# Nanobody substitutions against acyl carrier protein

The target is acyl carrier protein from Enterobacterales.

Target sequence: MNELDEALSGYLVTQAAKVLKCSPDIIEWESDIDEYGFESMEVNQYCVDLNKFFSIKLTPVVFLEVNSLQGLSEYLKKHHFNRLEMTFL

Starting nanobody, numbered sequentially along the chain: QVQLQESGGGLVQAGGSLRLSCAASERIFGILALGWYRQAPGKEREFVATIDVVDDTNYADSVKGRFTISRDNAKNTVYLQMNSLKPEDTAVYYCAASIFRSGRSDYYWGQGTQVTVSS

Predicted structure:
Amino acid sequence: MNELDEALSGYLVTQAAKVLKCSPDIIEWESDIDEYGFESMEVNQYCVDLNKFFSIKLTPVVFLEVNSLQGLSEYLKKHHFNRLEMTFL
Amino acid sequence: QVQLQESGGGLVQAGGSLRLSCAASERIFGILALGWYRQAPGKEREFVATIDVVDDTNYADSVKGRFTISRDNAKNTVYLQMNSLKPEDTAVYYCAASIFRSGRSDYYWGQGTQVTVSS
């Protein structure tokens, strides 16, 4: 679903940039998150932010299986589709 | 694709108010930020205000306390309420959108609306 993909990616990029205190232009969708500055503290805060926004329960452990924002997007669509739909659509 | 159209500009006396609107041609998904920029004759375009997907706002120091950015997602519209206008606010005001698509940020600009503040 193109509209959900765009809304989710916009949010994930925006919030990552806020956690990293950087321009969204630096965020690389397909790259490993550690390549542009996500360390343990930033990953934990990112999960806190996502959990609050979507009303879900991620832990940093999710990033052992998905290592990019693209991968996280696919994980969220697979496991939390109804929450995403309620939030964006 | 996405087209942005500004309206609400015009001539106003110093101390007055205007509200600018920017309508998007379609619903915009993937928004990173929506904003307003302005350009006075002979000067570079400068940042005025932004609002992001979680409604966090940011303002240039020169307009803080006088201008307010907001949006109405149902109408695909972003607004700039401009109060206590000064002659220095005279400029063409541009609506801008930063949108994340296909793994990168793209930028879209409106054509601009003139705001003139007389003494």

All structures and outcomes here are computed, not measured in an experiment.

## CDR2 and the hydrophobic contacts

Design 1. How do V to I at position 53 and V to L at position 54 alter the binder's interaction with the target?

Prediction: The interaction is about the same. Binder residue 53 keeps target T14 but loses Y11, while residue 54 keeps target Y11 and trades F53 for T14 and K18. Gains and losses may cancel. The starting design remains the incumbent, the best so far.

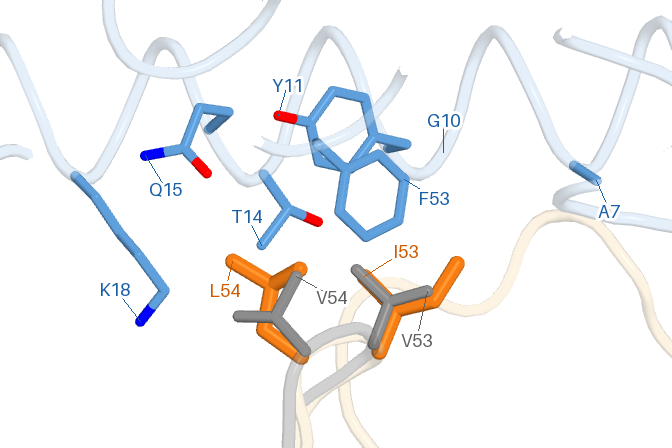
V to I at position 53 and V to L at position 54 near target Y11, T14 and K18, with old side chains gray, new ones orange and target residues blue. Here and below, any dashes link polar atoms that lie close in one sampled model; a bond that most other predictions lack is treated as absent in the text.

Design 2. Is it true that L to I at position 32 and F to W at position 100 leave binding unaffected?

Prediction: No, binding rises. In CDR1, residue 32 moves from target G10 and V13 to P24. In CDR3, the larger ring keeps target S9 and V13 and exchanges W29 for I27. Their contributions cannot be separated here, and both enter the incumbent.

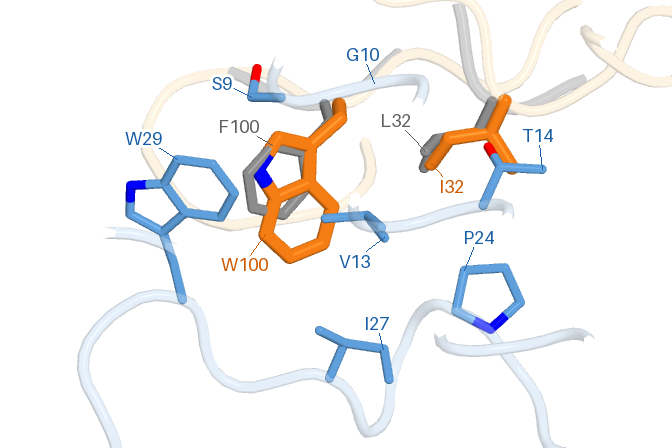
L to I at position 32 and F to W at position 100 near target V13, P24 and I27.

Design 3. After D to N at position 52 and V to L at position 54, does the binder attach better?

Prediction: Yes, it attaches better. Binder N52 rests on target T14 without the former salt bridge to K18. The longer L54 leaves target F53 and spans Y11, T14, Q15 and K18. Binder F29 trades target E6 for L89, and binder V53 loses target Y11. Both substitutions carry forward.

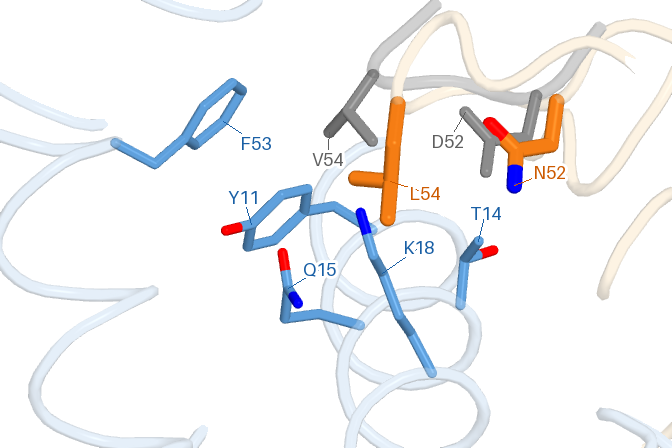
D to N at position 52 and V to L at position 54 near target Y11, T14, Q15 and K18.

Design 4. Could V to I at position 53 and W to F at position 100 give a tighter hold?

Prediction: No, a looser hold. Residue 53 still touches target T14. Binder F100 keeps target S9 and V13 and adds W29, but binder S105 loses its hydrogen bond to target D25. Neither substitution can be blamed alone, and the incumbent stands.

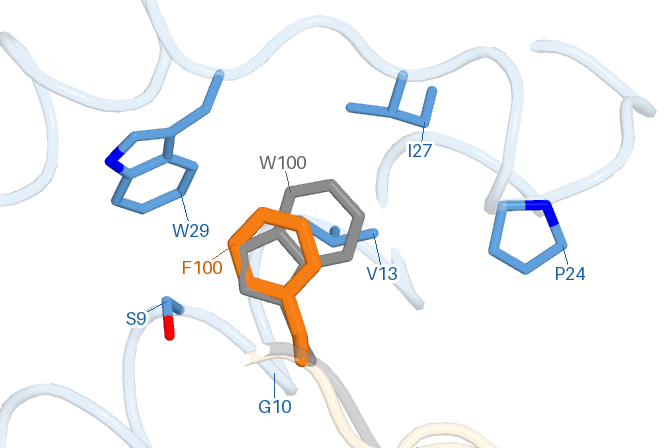
W to F at position 100 near target S9, V13 and W29.

Design 5. Does L to S at position 54 make the binder less effective?

Prediction: Yes, far less effective. Leucine covers target Y11, T14, Q15 and K18, whereas the serine variant cannot be placed reliably. A small polar side chain probably leaves that helical surface uncovered. Leucine stays.

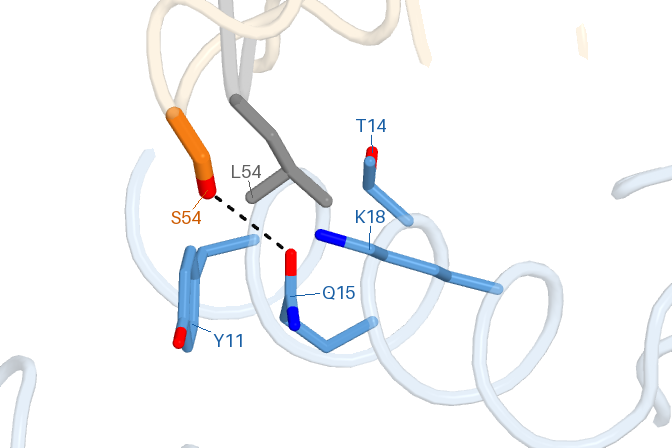
L to S at position 54 with target Y11, T14, Q15 and K18.

## CDR1 and the neighbouring loops

Design 6. How does I to L at position 31 alter the interaction?

Prediction: The interaction is enhanced. Both isomers only graze target G10 and T14, and binder F29 loses target L89, so the contacts do not explain the gain. L31 joins the incumbent.

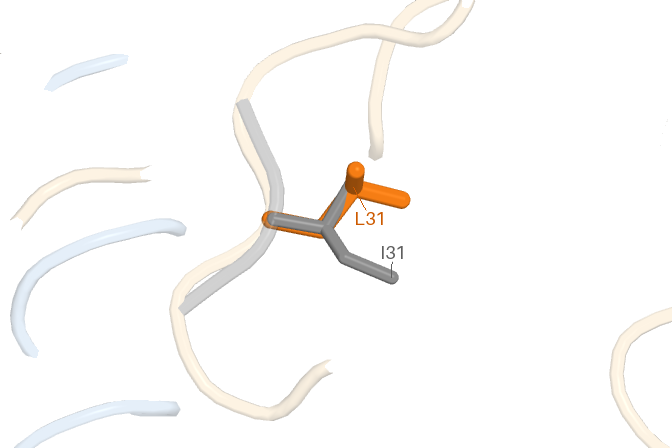
I to L at position 31, with no target residue close enough to draw.

Design 7. Is it true that W to F at position 100 alone leaves binding unaffected?

Prediction: Yes, essentially unaffected. Phenylalanine keeps target S9, V13 and W29 but loses I27, and the hydrogen bond from binder S105 to target D25 disappears. A smaller aromatic ring seems sufficient in this background. The incumbent keeps W100.

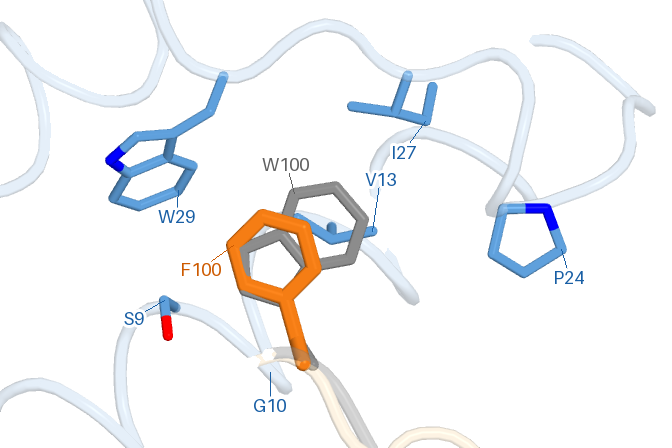
W to F at position 100 near target S9, V13, I27 and W29.

Design 8. After N to D at position 52, does the binder attach better?

Prediction: No, it attaches less well. Aspartate keeps target T14 and even adds a salt bridge to K18. Binder D56 already pairs with that lysine, so a second carboxylate may not repay the cost of shedding water. N52 stays.

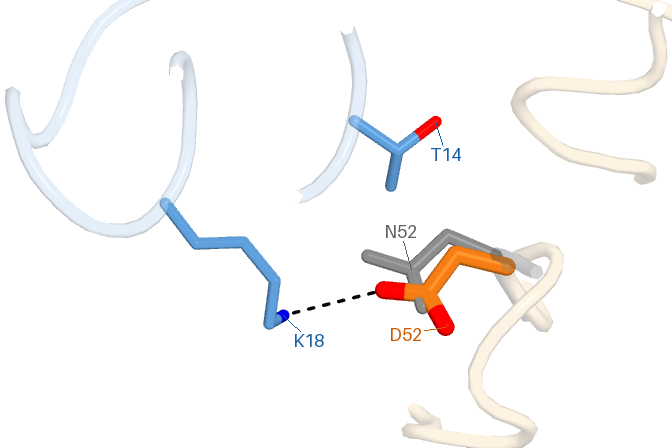
N to D at position 52 near target T14 and K18.

Design 9. Could R to M at position 27 and W to L at position 100 tighten the hold?

Prediction: No, the hold is much looser. In the incumbent, R27 hydrogen-bonds to the backbone of target F88, and W100 lies against target S9, V13, I27 and W29. The variant has no dependable bound structure and is dropped. Losing the donor, the ring or both could be responsible.

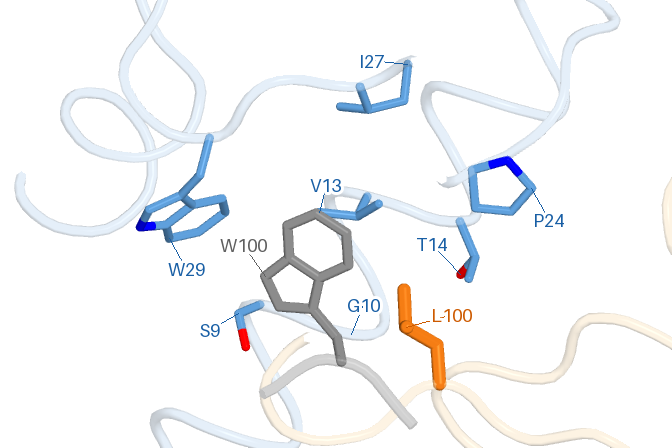
W to L at position 100 with target S9, V13, I27 and W29.

Design 10. Do F to Y at position 29 and S to R at position 105 make the binder less effective?

Prediction: Yes, less effective. Binder Y29 still touches target E3 but lacks the backbone hydrogen bond to A7. Binder R105 replaces a hydrogen bond to target D25 with a salt bridge and reaches P24. These new contacts apparently fail to compensate, and neither substitution is kept.

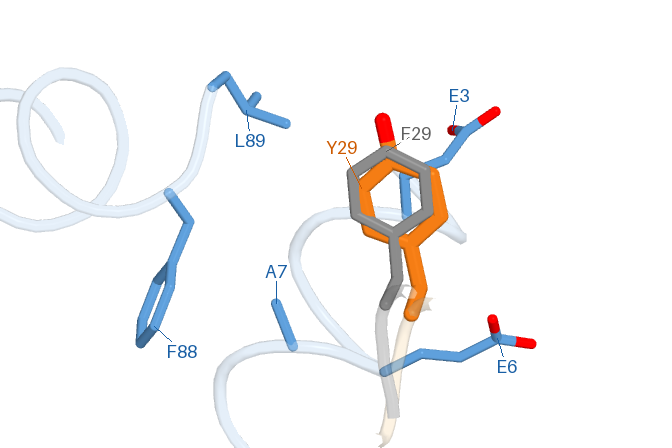
F to Y at position 29 near target E3, E6 and A7.

## Along the target's helix

Design 11. How does L to V at position 54 alter the interaction?

Prediction: The interaction is greatly diminished. Valine retains target Y11 but loses T14, Q15 and K18. This single substitution suggests that the position needs reach as well as hydrophobicity. The incumbent keeps leucine.

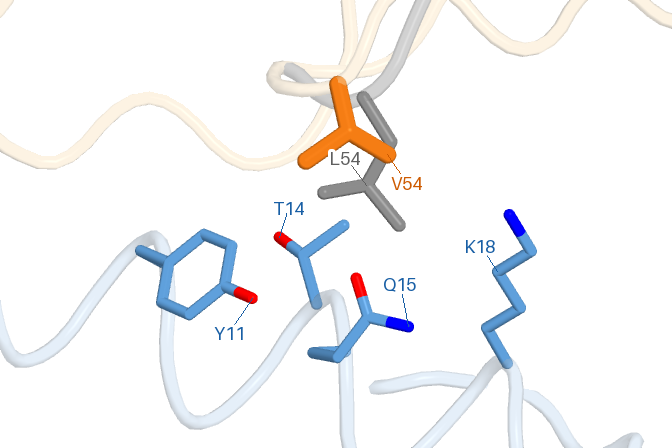
L to V at position 54 near target Y11, T14, Q15 and K18.

Design 12. Is binding unaffected by N to Q at position 52 and L to N at position 54?

Prediction: No, binding drops sharply. No reliable arrangement replaces the incumbent's packing around target T14. A polar amide at 54 may fail as serine does, though the longer glutamine could also contribute. Both are discarded.

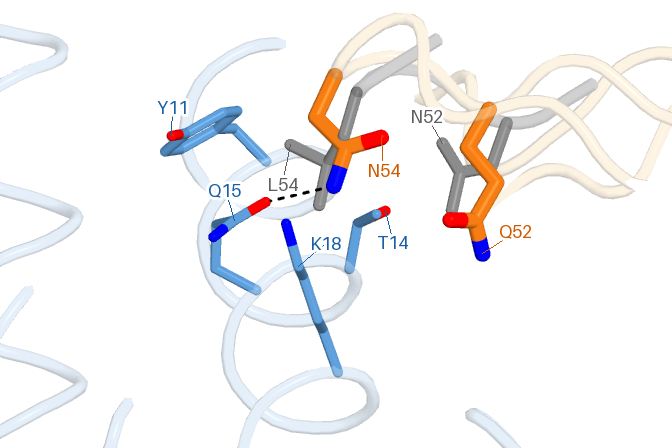
N to Q at position 52 and L to N at position 54 with target Y11, T14 and K18.

Design 13. After R to M at position 27 and W to V at position 100, does the binder attach better?

Prediction: No, it attaches far less well. Its placement is uncertain. Valine probably cannot cover tryptophan's patch around target V13, but methionine also cannot donate arginine's hydrogen bond to target F88, so the causes remain entangled. The incumbent stands.

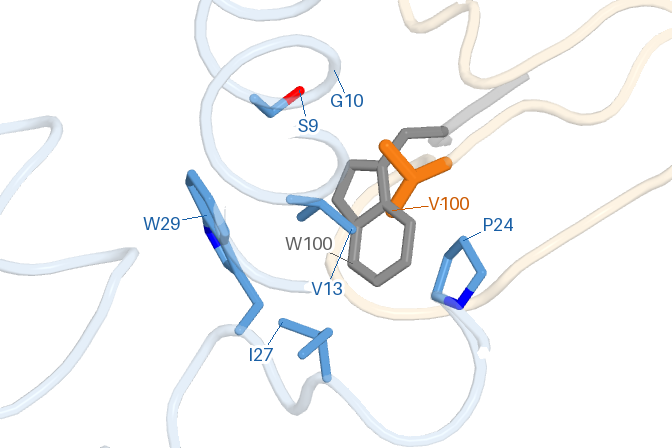
W to V at position 100 with target S9, V13, I27 and W29.

Design 14. Could L to Y at position 31 and I to L at position 32 give a tighter hold?

Prediction: No, a much looser one. Binder Y31 skims target G10 and loses the slight contact with T14, while residue 32 leaves target P24 for G10 and V13. Either tyrosine's bulk or leucine's different branching may unsettle CDR1. Neither is kept.

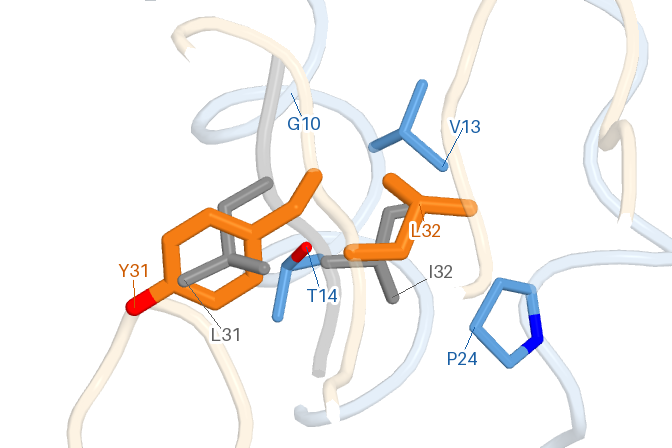
L to Y at position 31 and I to L at position 32 near target G10, V13 and P24.

Design 15. Do G to W at position 30 and L to N at position 31 make the binder less effective?

Prediction: Yes, far less effective. Where glycine only brushes target E6, A7 and G10, tryptophan presses against target A7, F53 and F88. Binder N31 makes no lasting contact. Binder R101 gains a salt bridge to target E6, but binder F29 loses target E3 and its backbone bond to A7. Added bulk may displace the loop, and the incumbent stands.

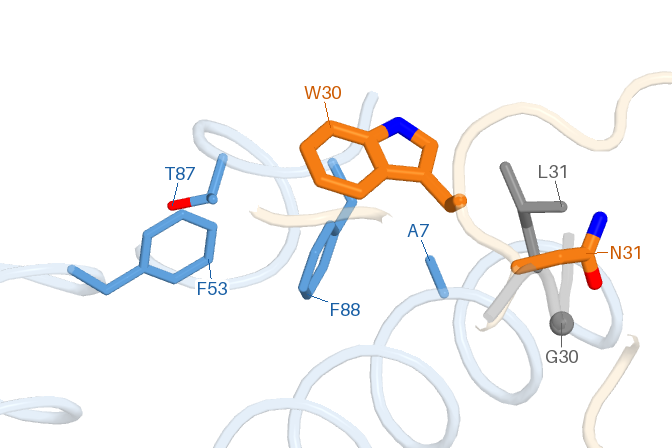
G to W at position 30 and L to N at position 31 near target A7, F53 and F88, with the old binder overlaid on the new pose.

Design 16. How does N to H at position 52 alter the interaction?

Prediction: The interaction is greatly diminished. Asparagine sits against target T14, while the histidine variant has no trustworthy bound structure. The ring may be too large for this spot. N52 stays.

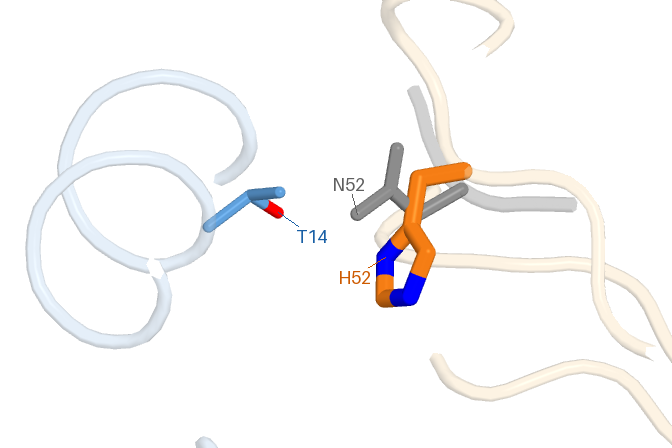
N to H at position 52 with target T14.

## CDR1, CDR3 and the patch around target P24

Design 17. Is it true that I to L at position 32 and W to F at position 100 leave binding unaffected?

Prediction: No, binding falls steeply. Residue 32 shifts from target P24 to G10 and V13, and residue 100 loses target I27. The backbone bond from binder F29 to target A7 gives way to one from binder G30 to target E6. Since F100 alone changes little in design 7, L32 is implicated, alone or in combination. The incumbent stands.

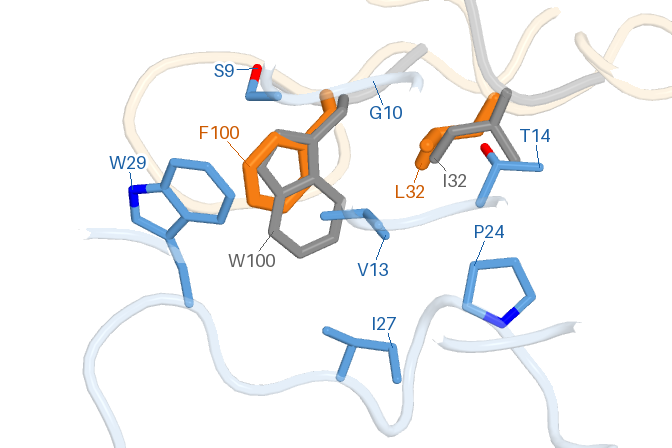
I to L at position 32 and W to F at position 100 near target V13, P24 and I27.

Design 18. After R to L at position 27 and Y to D at position 107, does the binder attach better?

Prediction: No, it attaches far less well. The side chains that hydrogen-bond to target F88 and D25 are both replaced, and no convincing complex emerges. Aspartate may also repel target D25. Both substitutions are discarded.

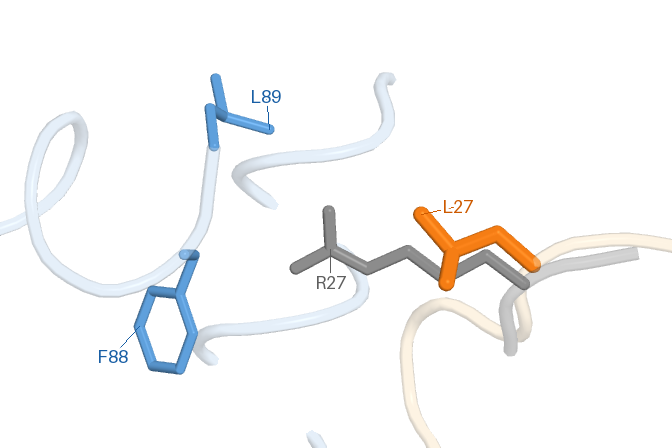
R to L at position 27 near target F88 and L89, with the variant overlaid on the earlier design's pose.

Design 19. Could I to L at position 32 and S to A at position 105 tighten the hold?

Prediction: No, it loosens greatly. Leucine again leaves target P24 for G10 and V13, and alanine lacks the hydroxyl that bonds to target D25. Design 7 loses that bond at little cost, making L32 the likelier cause. Neither is kept.

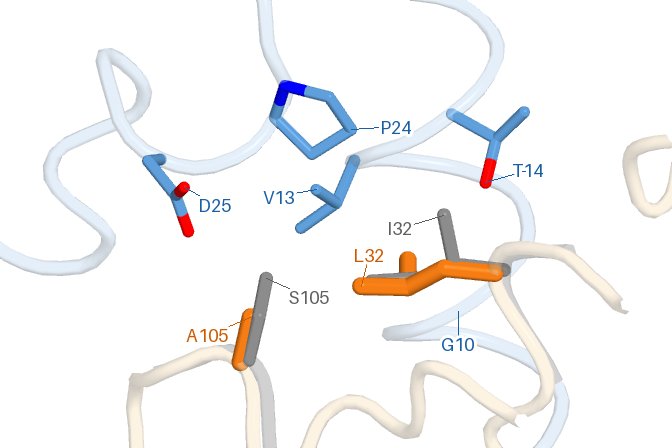
I to L at position 32 and S to A at position 105 near target V13, P24 and D25.

## The whole interface

The best overall is design 6, carrying L31, I32, N52, L54 and W100. It is predicted to bind far better than the start, with moderate confidence in its modelled interface.

Final sequence: QVQLQESGGGLVQAGGSLRLSCAASERIFGLIALGWYRQAPGKEREFVATINVLDDTNYADSVKGRFTISRDNAKNTVYLQMNSLKPEDTAVYYCAASIWRSGRSDYYWGQGTQVTVSS

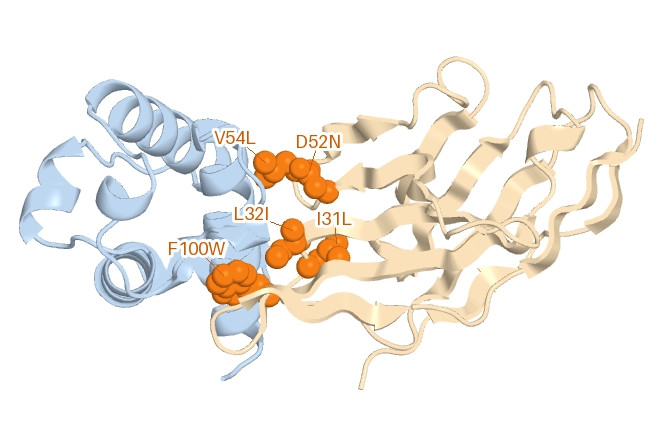
The final complex, with the target pale blue, the binder pale orange and side chains that differ from the start as orange spheres.

In CDR2, the predictions favor leucine at 54, long and hydrophobic enough to span target Y11, T14, Q15 and K18. They prefer a compact, neutral asparagine at 52, with binder D56 supplying the salt bridge. In CDR1 they favor leucine at 31 and, on evidence from paired substitutions, isoleucine at 32 against target P24. In CDR3, an aromatic ring at 100 suits the patch around target V13.

They also favor preserving the hydrogen bonds from binder R27, F29 and Y107 to target F88, A7 and D25, respectively, although none is tested alone. They disfavor short or polar residues at 54, aspartate or histidine at 52, and probably leucine at 32 and bulky rings at 30 or 31. An added salt bridge does not by itself ensure better predicted binding.